# Minibinder design against ribosomal protein uS8

The target is uS8, an RNA-binding protein of the small ribosomal subunit, from Wolbachia pipientis subsp. Culex pipiens.

Target sequence: MSLSDGIGDFLTRIRNAQLAMHRETRVLFSKVNSSILKILKEEGYILNYEKQESDSIPSLVVQLKYYDKSPVINDIARVSKPGCRYYSKCKDISKAYNGLGIFIISTPKGVMTDYNARRLKVGGEVLCRVF

Starting minibinder, 75 residues: GLSREERRQQEIKRLRNIIGRLGEQVEAIRQQIADLEAEGAELHAEEIALKRERVQELLDEIARVERMLAAAEAQ

Modelled complex:
């Protein structure tokens, strides 16, 4: 992990909690992490999330989703990293996992799925992939 | 590592989970469409059209994954 990779840490915490079959996990708050969670909820990968206010460090509590005793998130991985950013034009955005997953992309019009980025004809930084 | 049959069963379970997730998305979007129609179909016409297109794409994807599941089950 690079020196500063808040998204990487966030994704690792989710992945580890899913592997441990936890009902929820806590991650550090950031606007981008909150935007990713919003997408994960809308796409059906998690049940819910909420910001937990604190005197010290705000956090996001993520309620994890399982189907038939199996994590709904099979894989979640960083694509664009602080030391190696990855950008894609709208025409170059392929389907994740042969269409079985999504990319989450930071664009000038907001953080969105690869599906929405193609529809809005915008490109951006490919943050992560989810399967 | 996993045996050939264990890998096959994992694939079947994974494909079923994907179908379930996509089906929940379809129903959620259908509810969103119904809510927008209740507010005013003409007022929200473009958003409703986009959501209907998304539902159709999800239904097509479900059909594709169902074929993959049938193929995996037949092995």
């Amino acid at each position: 992990m690079s020196l500063s990779d808040g998204i990487g840490d966030f994704l690792t915490r989710i992945r580890n909690a899913q592997l441990a079959m936890h009902r929820e996990t806590r991650v550090l708050f950031s606007k981008v992490n909150s935007s990713i969670l919003k997408i994960l909820k809308e796409e059906g990968y998690i049940l819910n999330y909420e910001k937990q206010e604190s005197d010290s460090i705000p956090s996001l509590v993520v309620q994890l989703k399982y189907y038939d005793k199996s994590p709904v998130i099979n894989d979640i991985a960083r694509v664009s990293k602080p030391g190696c950013r990855y950008y894609s034009k709208c025409k170059d955005i392929s389907k994740a996992y042969n269409g079985l997953g999504i990319f989450i992309i930071s664009t000038p019009k907001g953080v969105m799925t690869d599906y929405n980025a193609r529809r809005l004809k915008v490109g951006g930084e490919v943050l992560c992939r989810v399967f | 590592g996993l045996s050939r049959e264990e890998r096959r069963q994992q694939e079947i379970k994974r494909l079923r989970n994907i179908i379930g997730r996509l089906g929940e998305q379809v129903e959620a979007i259908r509810q969103q469409i119904a809510d927008l129609e209740a507010e005013g179909a003409e007022l929200h016409a473009e958003e409703i059209a986009l959501k209907r297109e998304r539902v159709q794409e999800l239904l097509d994807e479900i059909a594709r994954v169902e074929r993959m599941l049938a193929a995996a089950e037949a092995q």

The site on the target includes helix residues Glu43, Tyr115 and Arg119, strand residues Asn74 and Phe131, and loops bearing Tyr45, Lys65, Tyr67, Val72 and Leu100. The binder meets it with two helices. All structures and outcomes here are computed predictions, plausible but untested by experiment.

## Step 1: Arg54→Gly

If Arg54→Gly is made, binding to the target is likely to be poorer. On binder helix 2, Arg54 forms a salt bridge with target Glu43 and rests against target Tyr115. Glycine can do neither and may also loosen the helix, which could explain why no reliable binding pose emerges. The starting design remains the best design so far.

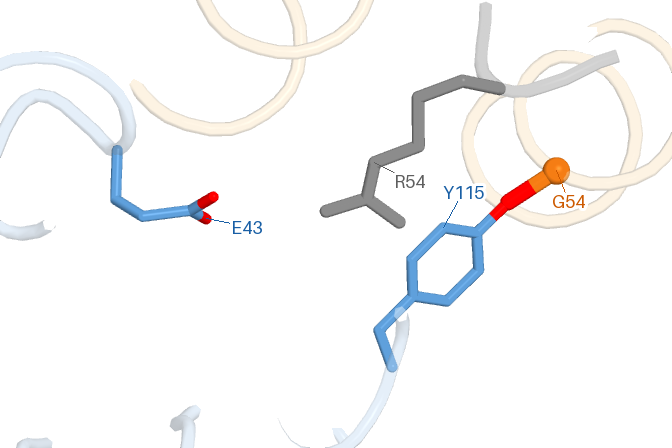
Binder Arg54→Gly beside target Glu43 and Tyr115, with the old side chain in gray, the new residue in orange and the target's residues in blue. Only one of the repeated predictions is pictured each time, with dashes for its possible hydrogen bonds; the text goes by what most predictions agree on, which may be fewer bonds.

## Step 2: Arg64→Leu

Arg64→Leu is evaluated next, and the result is a looser predicted binder than the best design so far. Arg64, on helix 2, hydrogen-bonds to the backbone of target Asn98. Leucine's side chain has no donor for that bond, a likely reason the variant cannot be placed with confidence. Arg64 stays.

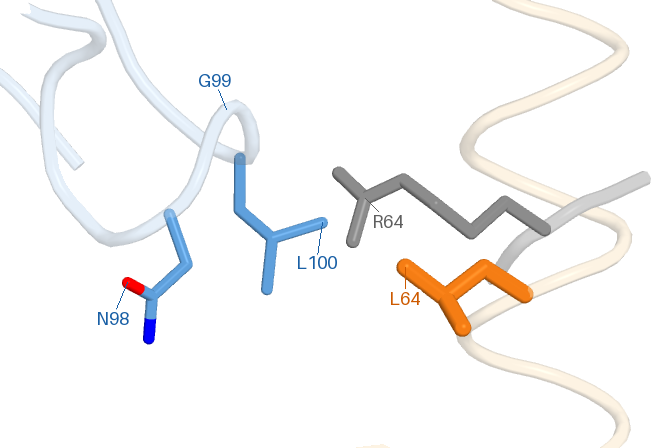
Binder Arg64→Leu with target Asn98, Gly99 and Leu100.

## Step 3: Glu24→Lys

The Glu24→Lys variant is predicted to bind more weakly than the best design so far. Glu24, on helix 1, forms a salt bridge with target Lys65. Reversing the charge probably turns attraction into repulsion, and the pose becomes uncertain. The mutation is dropped.

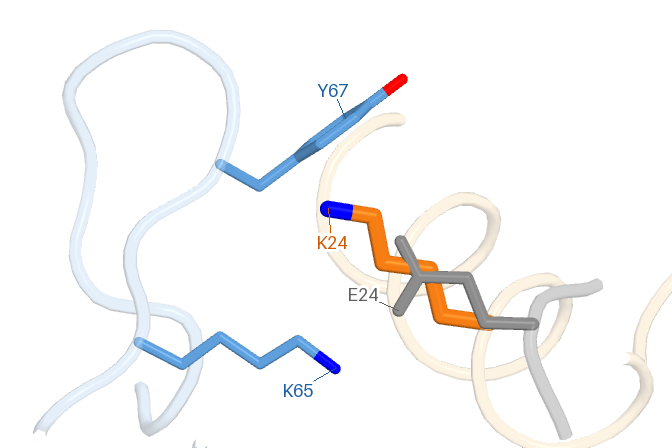
Binder Glu24→Lys with target Lys65 and Tyr67.

## Step 4: Glu53→Pro

The Glu53→Pro change is neutral for predicted binding. Helix 2 gives up a salt bridge to target Arg119 for a proline that only grazes target Tyr115, and binder Lys13 leaves target Ser70. Since proline also tends to strain helices, the contacts do not explain this tolerance, though it suggests the bridge adds little. Glu53 is retained.

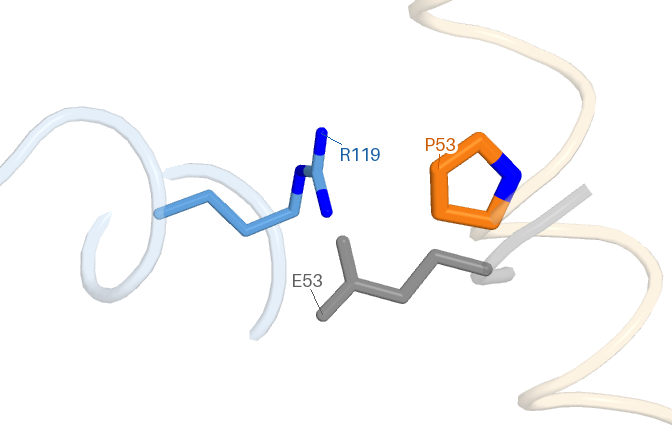
Binder Glu53→Pro with target Arg119.

## Step 5: Arg21→Glu

With Arg21→Glu, binding is likely to be poorer. From helix 1, Arg21 hydrogen-bonds to target Tyr45 and the backbones of target Glu43 and Leu100, while lying against the target's Gly44, Tyr45 and Val72. Glutamate cannot donate those bonds and may be repelled by Glu43. The variant finds no convincing pose and is set aside.

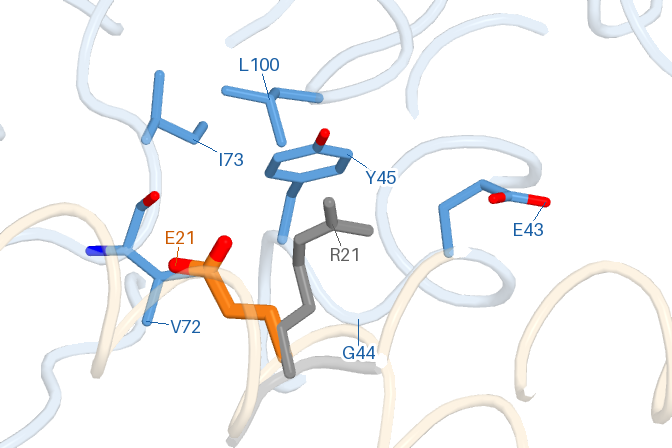
Binder Arg21→Glu, laid onto the earlier design's pose, with target Glu43, Gly44, Tyr45, Val72 and Leu100.

## Step 6: Arg14→Lys

Here the mutation is Arg14→Lys, and the result is expected to bind about as tightly as the best design so far. Arg14, on helix 1, lies against target Asn74 and Phe131. Lysine keeps the charge but only brushes Asn74, while binder Asn17 gains contact with target Val72. The lost packing appears dispensable or compensated. The mutation is not adopted.

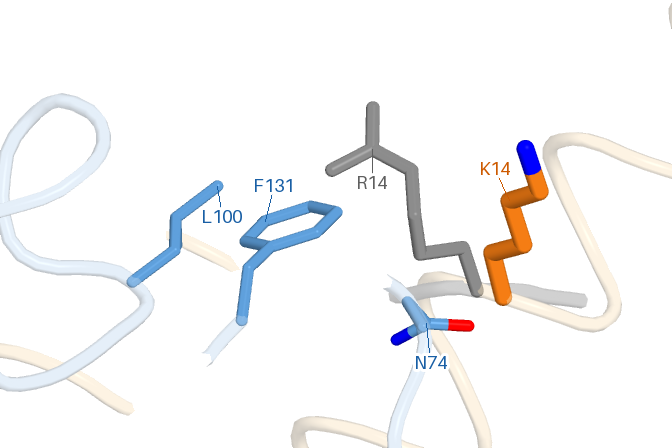
Binder Arg14→Lys with target Asn74, Leu100 and Phe131.

## Step 7: Asn17→Leu

The Asn17→Leu variant is about level with the best design so far in computed binding. Either side chain reaches from helix 1 to target Tyr67, suggesting that this contact needs no amide. Binder Arg14 gains a hydrogen bond to target Asn74, without evident benefit. Asn17 stays.

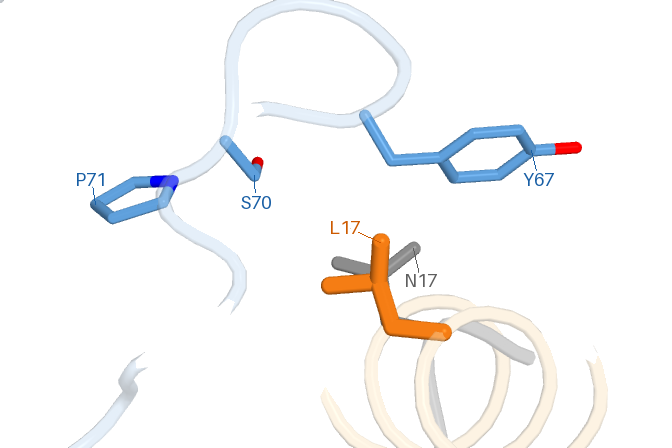
Binder Asn17→Leu with target Tyr67, Ser70 and Pro71.

## Step 8: Arg21→Leu

The Arg21→Leu change hurts predicted binding. Leucine suits a helix but cannot make arginine's hydrogen bonds to target Glu43, Tyr45 and Leu100. It plausibly takes up room without offering anything polar in return. No dependable pose results, and the mutation is discarded.

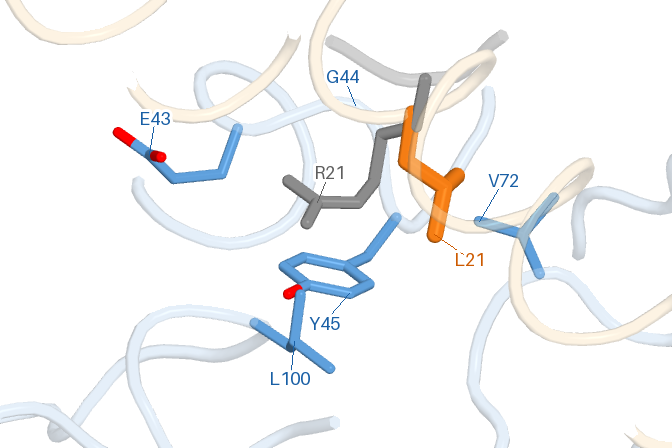
Binder Arg21→Leu, laid onto the earlier design's pose, with target Glu43, Gly44, Tyr45, Val72 and Leu100.

## Step 9: Leu50→Glu

If Leu50→Glu is made, binding is likely to be comparable. Leu50, on helix 2, has no consistent target contact in this design. Glutamate just reaches target Arg119, but binder Glu53 loses its salt bridge to that arginine and binder Lys13 leaves target Ser70. The two glutamates may compete for one partner. Leu50 is kept.

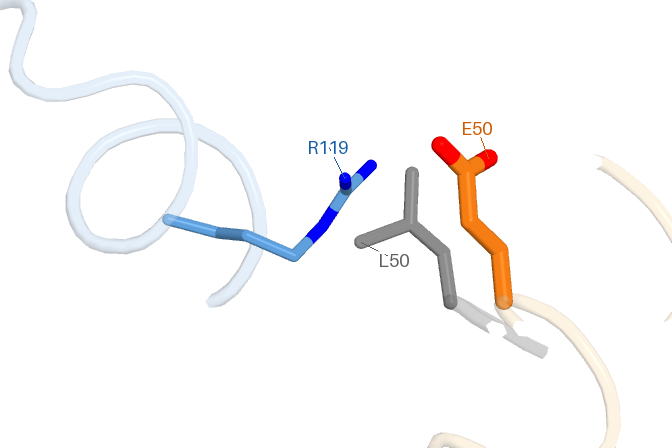
Binder Leu50→Glu with target Arg119.

## Step 10: Arg54→Met

This step evaluates Arg54→Met, which gives a looser modelled binder than the best design so far. Methionine is long and flexible like arginine, but cannot form the salt bridge with target Glu43. The pose is unresolved, as with glycine, suggesting that bulk alone is insufficient here. Arg54 stays.

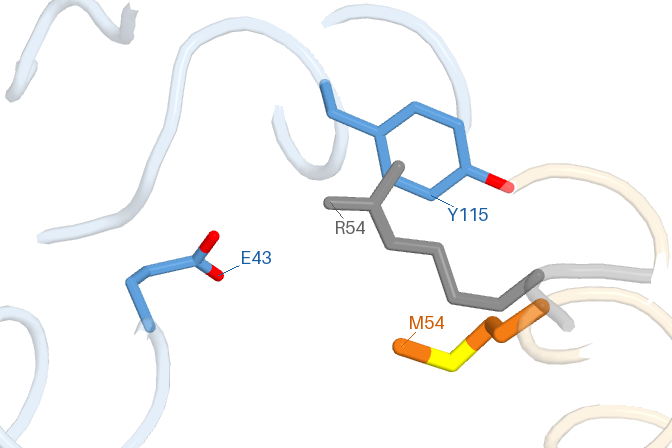
Binder Arg54→Met with target Glu43 and Tyr115.

## Step 11: Arg21→Gly

The Arg21→Gly variant is predicted to be a far stronger binder than the best design so far. Arginine's hydrogen bonds disappear, glycine only skims target Tyr67 and Val72, and the binder shifts. Binder Glu24 gains a backbone hydrogen bond with target Lys65 and packs against both that lysine and Val72. Binder Lys13 leaves target Ser70, and binder Arg14 leaves target Asn74 and Phe131.

Removing the side chain probably lets helix 1 settle into a better position, one that arginine, glutamate and leucine would all obstruct. This variant becomes the best design so far.

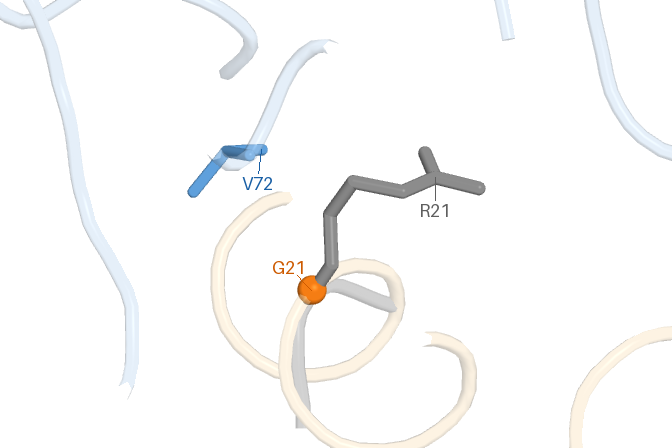
Binder Arg21→Gly with target Val72, the old binder laid onto the new pose.

## Step 12: Arg54→Glu

The Arg54→Glu change greatly hurts predicted binding. In the shifted pose, binder Arg54 both packs against target Glu43 and forms a salt bridge with it. Glutamate would set two negative charges together, a likely reason no credible pose remains. The mutation is dropped.

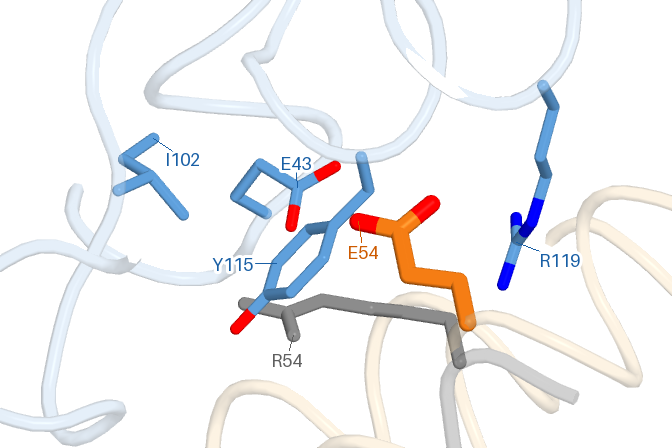
Binder Arg54→Glu with target Glu43, Ile102, Tyr115 and Arg119.

## Step 13: Arg54→Met alongside Gly21

If Arg54→Met is made in the Gly21 design, binding is likely to be far poorer. Methionine avoids any charge clash with target Glu43, yet the binder again cannot be placed reliably. The salt bridge itself therefore seems important in both poses, and Arg54 is retained.

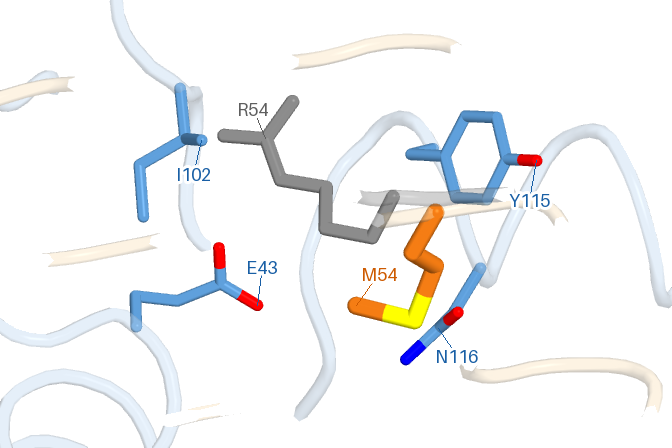
Binder Arg54→Met with target Glu43, Ile102, Tyr115 and Asn116.

## Step 14: Glu24→Leu

Glu24→Leu is evaluated next, and the result is a tighter predicted binder than the best design so far. Glu24 has a backbone hydrogen bond with target Lys65 and lies against the target's Lys65, Tyr67 and Val72. Leucine keeps only the packing with Lys65 and Tyr67. With the original salt bridge already gone, a nonpolar group probably suits the lysine's carbon chain and the tyrosine ring better than a partly buried charge does. Leu24 is carried forward.

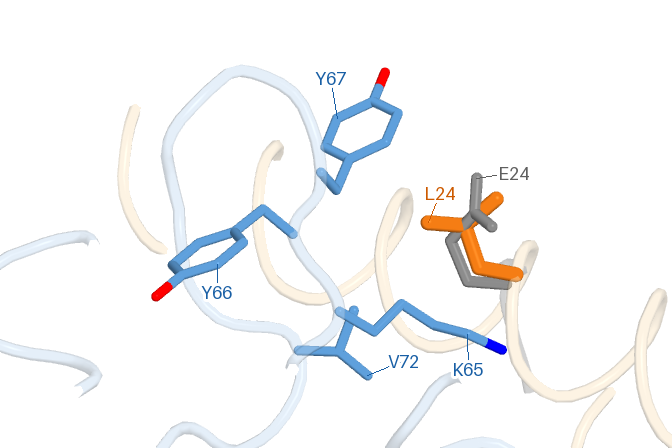
Binder Glu24→Leu with target Lys65, Tyr66, Tyr67 and Val72.

## Step 15: Gln25→Lys

The Gln25→Lys variant is expected to bind more weakly than the best design so far. Gln25, on helix 1, hydrogen-bonds to the backbone of target Glu43 and rests on target Gly44 and Tyr45. Lysine keeps that packing, reaches target Val72 and hydrogen-bonds to Tyr45, but loses the backbone bond. Binder Arg54 also stops packing against Glu43, and binder Val65 leaves target Leu100. These losses apparently outweigh the gains, so Gln25 stays.

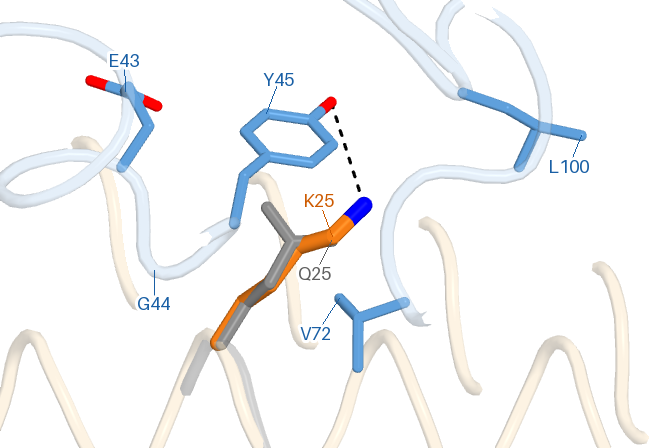
Binder Gln25→Lys with target Glu43, Gly44, Tyr45, Val72 and Leu100.

## Step 16: Asn17→Asp

The Asn17→Asp change is neutral for modelled binding. Aspartate preserves asparagine's contact with target Ser70 but brings a negative charge near target Asp68. Meanwhile, binder Arg64 gains a hydrogen bond to the backbone of target Gly99. The effects may cancel, or both may be small. The mutation is not adopted.

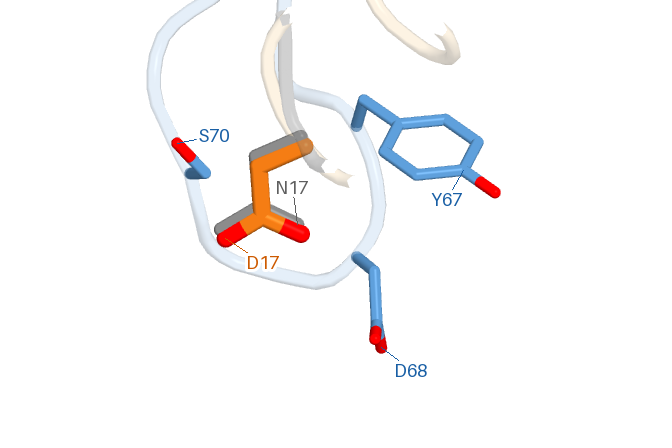
Binder Asn17→Asp with target Tyr67, Asp68 and Ser70.

## Step 17: Leu24→Trp

With Leu24→Trp, binding is likely to be far poorer. Leucine fits against target Lys65 and Tyr67, whereas the tryptophan variant has no well-defined pose. Its rigid double ring is probably too large for the space beside this target loop. Leu24 is kept.

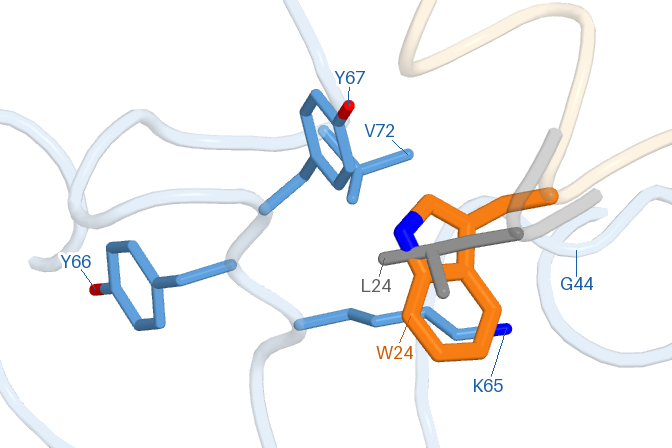
Binder Leu24→Trp with target Gly44, Lys65, Tyr66, Tyr67 and Val72.

## Step 18: Leu22→Lys

Here the mutation is Leu22→Lys, and the result is predicted to bind more tightly than the best design so far. Leu22, on helix 1, makes no lasting contact with the target. Lysine lies against target Leu100 and hydrogen-bonds to its backbone. It probably suits this loop because its carbon chain can cover nonpolar surface while its amine reaches a carbonyl. Lys22 is adopted.

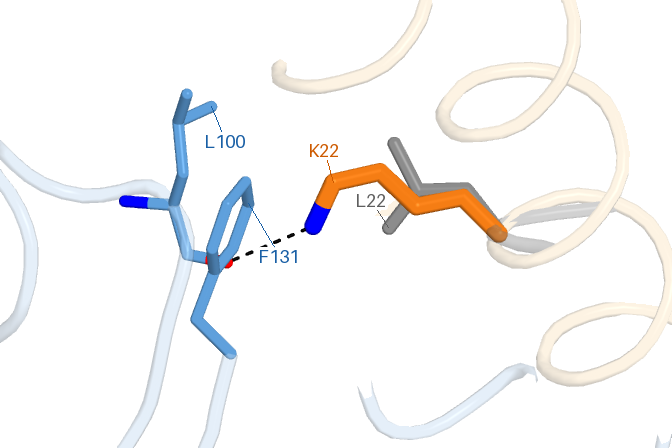
Binder Leu22→Lys with target Leu100 and Phe131.

## The final design

The best design overall carries Arg21→Gly, Leu22→Lys and Glu24→Leu, and is predicted to bind far better than the starting design, with a confidently modelled interface.

Final sequence: GLSREERRQQEIKRLRNIIGGKGLQVEAIRQQIADLEAEGAELHAEEIALKRERVQELLDEIARVERMLAAAEAQ

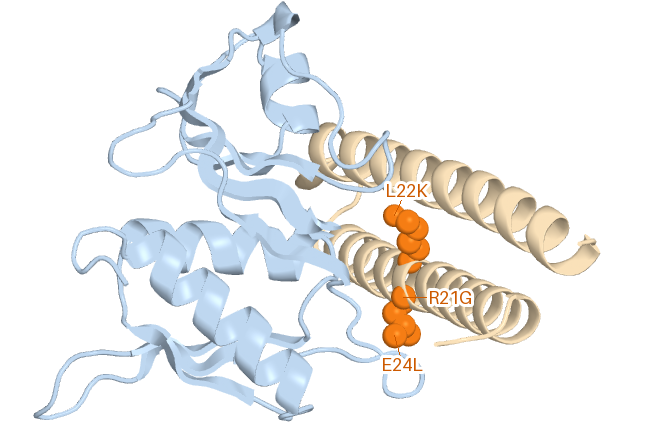
The whole final complex, with the target in pale blue, the binder in pale orange and the side chains that differ from the start as orange spheres.

## What this target wants from a binder

The predictions favor a binder that engages target Glu43 from both helices, with arginine at position 54 pairing with its charge and glutamine at 25 bonding to its backbone. They also favor long hydrogen-bond donors beside the target loop from Asn98 to Leu100. Binder Lys22 and Arg64 fill that role and, with binder Glu61 and Val65, pack around target Leu100.

On helix 1, glycine is the preferred residue of those tried at 21, apparently because it leaves room. In the resulting pose, position 24 does best with a medium-sized nonpolar side chain against target Lys65 and Tyr67. Binder positions 14, 17, 50 and 53 tolerate the substitutions tried, although only 17 is examined in both poses.

The predictions argue against removing the positive charge at binder position 54, and against leucine at 64, glutamate or leucine at 21, and lysine at 25. At 24, they disfavor lysine in the starting pose and the bulk of tryptophan in the shifted one.